Point mutations in a minibinder against a bacterial cupin

The target was a cupin from bacteria.

Target sequence: MEQPTIKHISTQKPEALAALIEPKPNQVVSMALSNSDHIYMTLFSFADGEMVSEEEYTGTTMYYLLEGETKITRQGREHRLKAGDVLAVPAQELHAVGGLAAFKMLQITITE

Starting binder sequence: REALEEVLRFYKERHNINVILEIDDGEPAAIYIDAPDADDGLIEEIKDAIRRVHPNAKDIKNPPYKSRQIALALR

Computed backbone of the complex, before any changes:
Amino acid sequence: MEQPTIKHISTQKPEALAALIEPKPNQVVSMALSNSDHIYMTLFSFADGEMVSEEEYTGTTMYYLLEGETKITRQGREHRLKAGDVLAVPAQELHAVGGLAAFKMLQITITE
Amino acid sequence: REALEEVLRFYKERHNINVILEIDDGEPAAIYIDAPDADDGLIEEIKDAIRRVHPNAKDIKNPPYKSRQIALALR
């Protein structure tokens, strides 16, 4: 019997996703919600000015912004995101996230 | 006081590093550090400083952030 692969999300009551992660000053905080063979789901909280420098993943990655505003930089271009926005980044493509105001987001990477 | 946060603040104030702190059940579970300007000596110094706070810290074999010079499981 396999264990459920989704962690930290209540089966008892609905909650705002952004409320599941607490910001920490001067840090990027992450919380893995799922890490299975094909799907990685991570919740992030970025403090003001914080960023994740260039990274690439083996699968297509979708970023869904929950609170605040940020940017995602790829191939020398900046893409600004506000709460409710999504952006997908192809597999193997370098990109950086953040460096503006504080924000929270959901990251989902799907590999085939 | 959270000693890990003091270590991270110390190095962030002095060096160009980016830190992701992974939390599980309210506790630090892993740390991922990108230090693009760091030489091997600084990388080992940072790892040693983290190990003083988390003596059982272990390198992560298949970290989710491939470009990070430091990926340590803290529990």

All structures and outcomes described here were predicted by computation, and none was measured in an experiment.

The mutation I20→Y, in the binder's first strand, was a predicted loss against the starting design, which served as the initial reference. Tyrosine lay against target V28 and V52, as isoleucine had. Elsewhere, binder V19 gained contact with target Q27, but binder Y65 left target F44 and binder S67 lost its hydrogen bond to the target E54 backbone. The larger ring may have shifted the binder at the expense of these loop contacts.

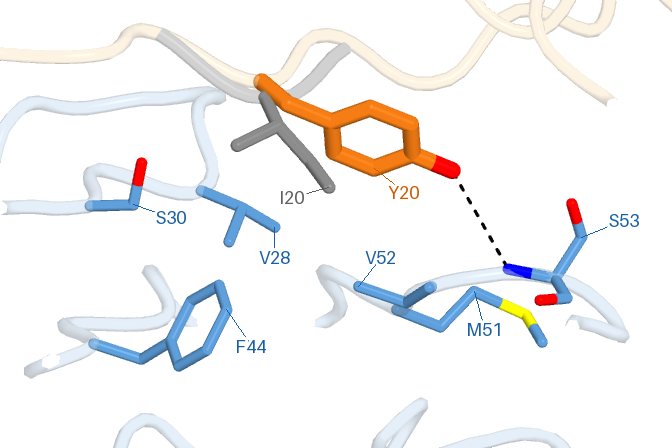
Binder I20→Y near target V28, F44 and V52, with the old side chain in gray, the new one in orange and target residues in blue. These views use one predicted model apiece and draw its polar contacts as dashes; the description keeps to bonds found in a majority of the models.

D24→E, in the same strand, came out about level with the reference and was not kept. The longer acid preserved the salt bridge to target K7, while the hydrogen bond to target H8 and the contact of binder Y65 with target Y57 were lost at no evident cost.

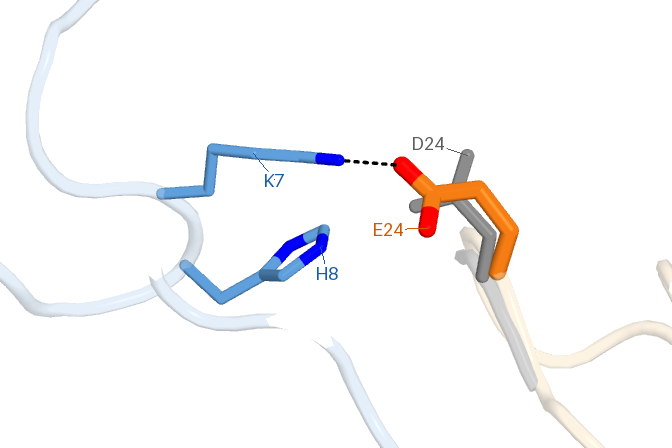
Binder D24→E beside target K7 and H8.

At the neighbouring position, I23→V left the prediction essentially unchanged, and the reference stood. Valine, also hydrophobic and β-branched, retained the packing against target V29 and the main-chain hydrogen bond with target S30. An added contact with target M31 brought no advantage.

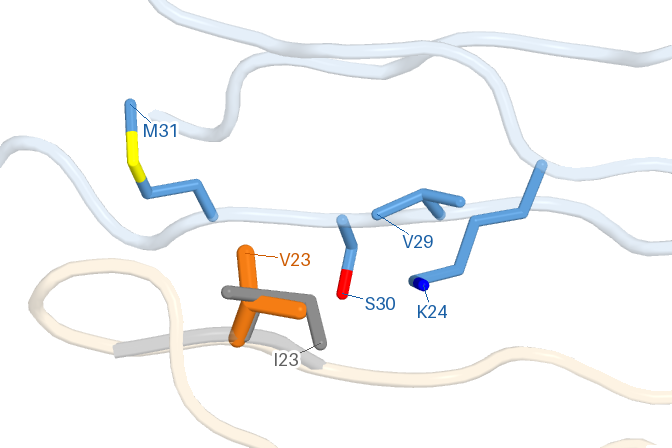
Binder I23→V with target V29, S30 and M31.

The loop variant S67→A was comparable to the reference by the score and was set aside. Removing the hydroxyl eliminated side-chain hydrogen bonds to target E55 and the E54 backbone, but alanine rested against E55 and still bonded to it through the main chain. Binder I20 gained contact with target F44, while binder Y65 parted from target E55. The hydroxyl appeared dispensable.

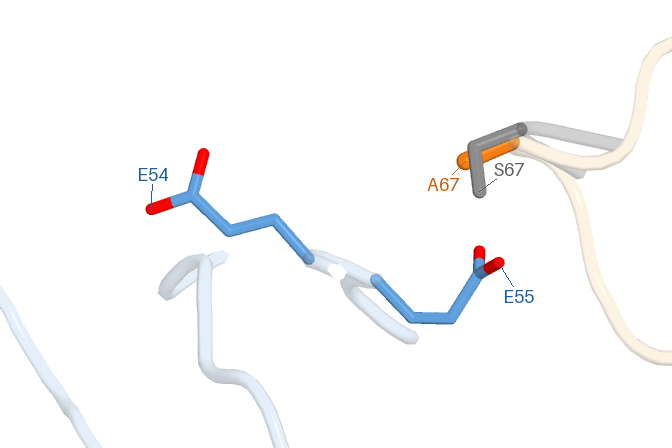
Binder S67→A next to target E54 and E55.

E5→D, in the first helix, came out ahead in the prediction and became the reference. Both acids formed a salt bridge with target K24, and binder Y65 lost contact with target Y57, so the contacts did not explain the gain. One possibility is that the shorter aspartate gave up less conformational freedom in pairing with the lysine.

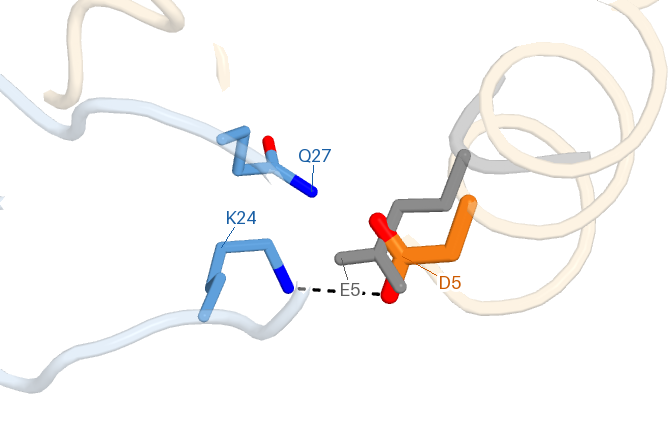
Binder E5→D with target K24 and Q27.

Against this new reference, the loop mutation Y65→F was neutral and was not adopted. Tyrosine had contacted target F44 and E55, whereas phenylalanine contacted target E55 and Y57. Binder K12, N18 and I20 gained interactions with target N26, M51 and F44, respectively, while binder V19 lost its main-chain pairing with target V28. The ring seemed sufficient without its hydroxyl.

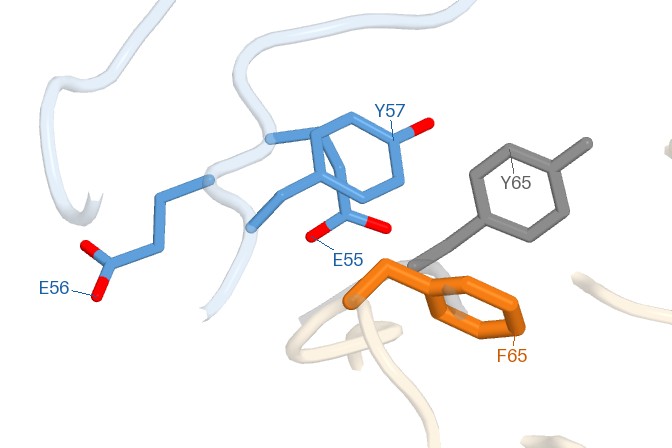
Binder Y65→F near target E55, E56 and Y57, with the old binder superimposed on the new pose.

K12→Y, in the first helix, gave neither a predicted gain nor a loss, so lysine stayed. Tyrosine kept the packing against target N26 and added a hydrogen bond to it, which may have offset the lost salt bridge with target E50. Contacts of binder I23 with target V29 and binder D34 with target S53 also disappeared.

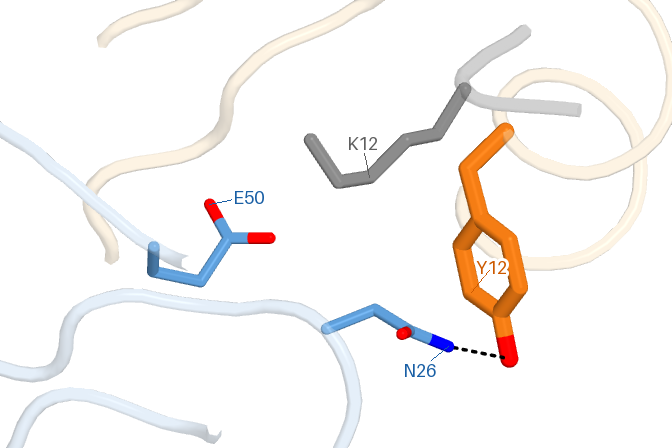
Binder K12→Y alongside target N26 and E50.

The first-strand variant E22→S roughly tied with the reference and was not carried forward. Either side chain only grazed target S30, suggesting that this position contributed little to the interface.

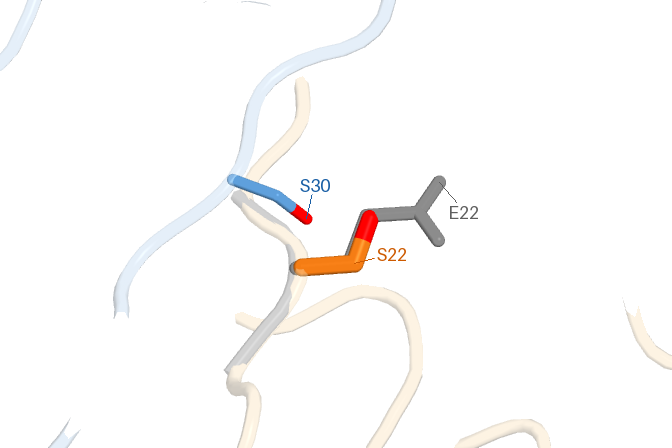
Binder E22→S near target S30.

D5→A was inferior by the score, and aspartate was retained. Alanine could not form the salt bridge with target K24 and found no lasting contact in its place. Together with the glutamate result, this pointed to a preference for a short, negatively charged side chain opposite the lysine.

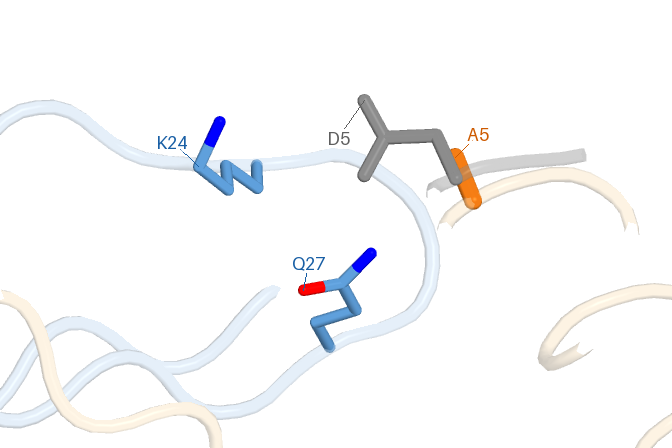
Binder D5→A with target K24 and Q27.

The loop variant K66→Q came out behind the reference. Its main-chain hydrogen bond to target E55 persisted, but the adjacent binder Y65 no longer lay against that glutamate. Although lysine had formed no salt bridge, its positive charge may have suited this acidic target loop.

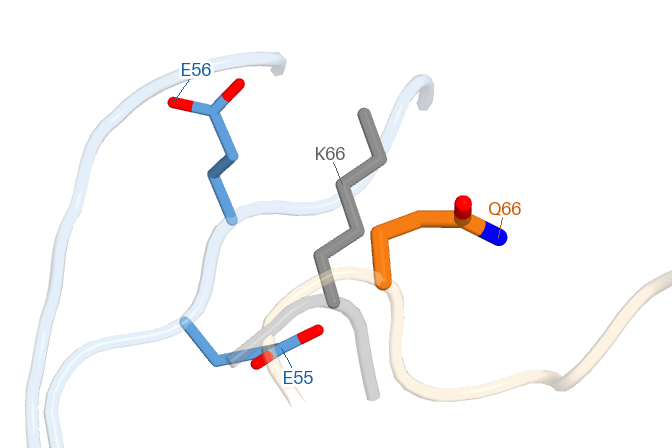
Binder K66→Q beside target E55 and E56.

L8→I, in the first helix, produced a large predicted gain and joined D5 in the reference. Leucine had made only glancing contact with target Q27, whereas isoleucine settled against target N26. The two side chains are isomers, so the benefit probably came from shape, with branching nearer the backbone fitting this target loop more closely.

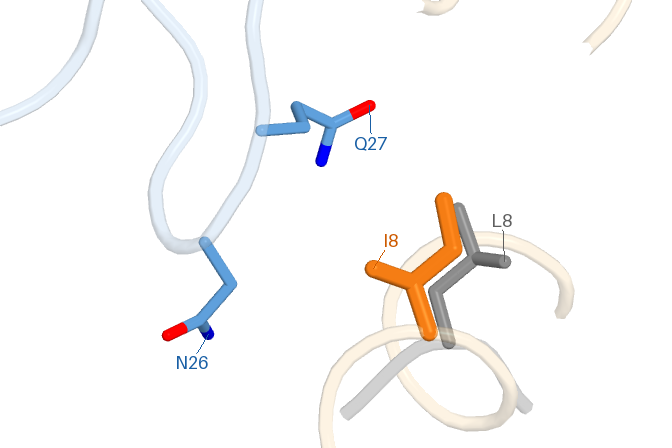
Binder L8→I with target N26 and Q27.

The loop variant R68→Y was superior by the score and became the reference, retaining D5 and I8. In the preceding reference, arginine had merely brushed target V52, S53 and E55. Tyrosine hydrogen-bonded to both the backbone and side chain of target S53 and packed against S53 and E55. Binder N18 and D34 also gained interactions with target S53, although binder I20 lost contact with target V28. A rigid ring with a polar tip plausibly matched this patch better than a flexible cation.

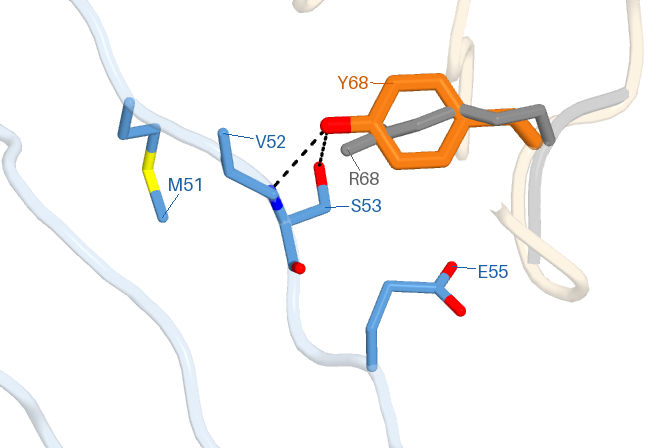
Binder R68→Y among target M51, V52, S53 and E55.

Retested in this background, I23→V again made no appreciable difference, and isoleucine remained. As before, valine kept the interactions with target V29 and S30 and added contact with target M31.

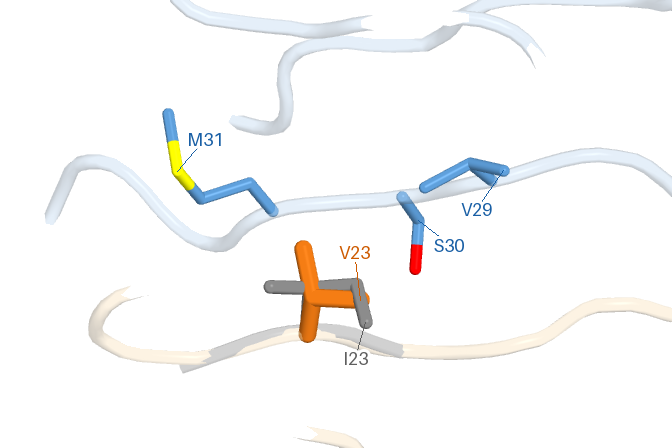
Binder I23→V beside target V29, S30 and M31.

I20→R fell behind the reference in the prediction. Arginine exchanged the packing against target V52 for contact with target F44 and a hydrogen bond to target S30. Binder D34, Y65 and S67 each lost an interaction with the target's S53–E55 segment. As with tyrosine here, a larger side chain appeared to unsettle the surrounding interface, and a charge may also have been unwelcome in this largely hydrophobic patch.

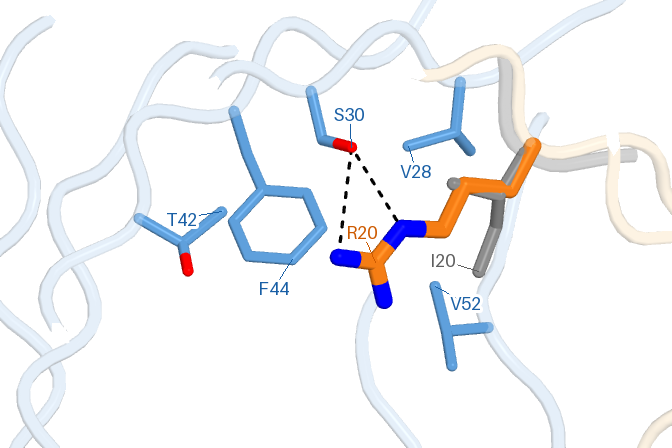
Binder I20→R with target V28, S30, F44 and V52.

A predicted loss followed from I23→H, which was discarded. Histidine maintained the contact with target V29 and the main-chain bond with target S30, but binder L21 came away from target K24. Because valine had been tolerated, the flat, more polar imidazole was probably a poorer fit than a branched aliphatic group.

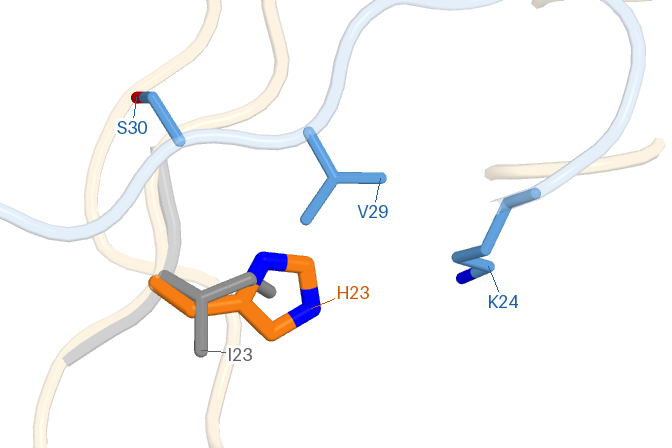
Binder I23→H near target K24, V29 and S30.

Y65→N was far inferior by the score and left the reference in place. Tyrosine had rested against target E55, whereas asparagine touched target Y57. Binder K66 lost its main-chain hydrogen bond to target E55, instead packing against it and bonding to target S53, and binder N18 and D34 each lost an interaction with that serine. Given the earlier tolerance of phenylalanine, the aromatic ring likely helped to position the binder loop.

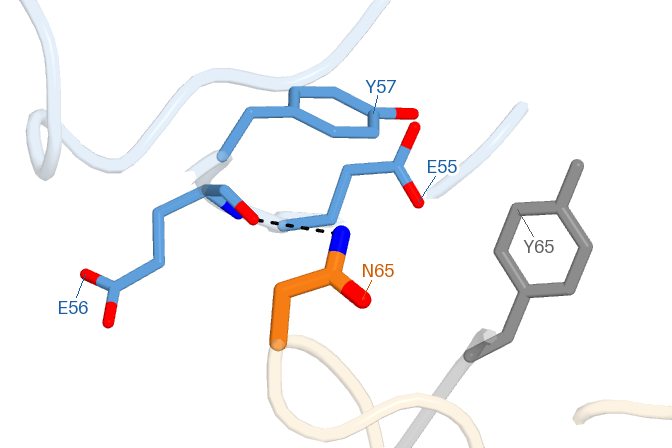
Binder Y65→N near target E55, E56 and Y57, with the old binder superimposed on the new pose.

The best design overall combined E5→D, L8→I and R68→Y. It came out far ahead of the starting design in the prediction, and its interface was modelled with confidence.

Final binder sequence: REALDEVIRFYKERHNINVILEIDDGEPAAIYIDAPDADDGLIEEIKDAIRRVHPNAKDIKNPPYKSYQIALALR

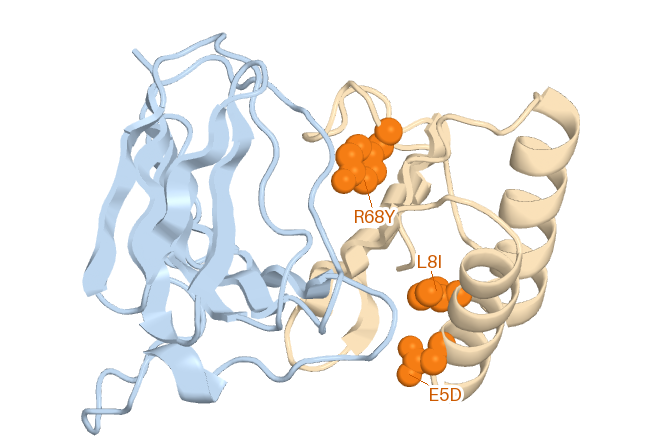
The final complex, with the target in pale blue, the binder in pale orange and side chains that differ from the start as orange spheres.

Overall, the predictions favored a binder whose first strand paired with target V28 and S30 through the backbones of V19, L21 and I23. Compact, branched hydrophobic side chains suited this strand: isoleucine at position 20 against target V52, and isoleucine or valine at 23 against target V29. Either acid served at position 24, opposite target K7. In the binder's first helix, the predictions favored aspartate at position 5 for target K24 and, most strongly, isoleucine at 8 for target N26. In the binder loop facing target S53–E55, they favored an aromatic ring at 65, lysine at 66 and tyrosine at 68.

Binder positions 12, 22 and 67 each tolerated the one alternative tried. The predictions argued against bulky tyrosine or arginine at 20, histidine at 23, removal of the charge at 5 or 66 and, above all, replacement of the ring at 65 with a small polar side chain.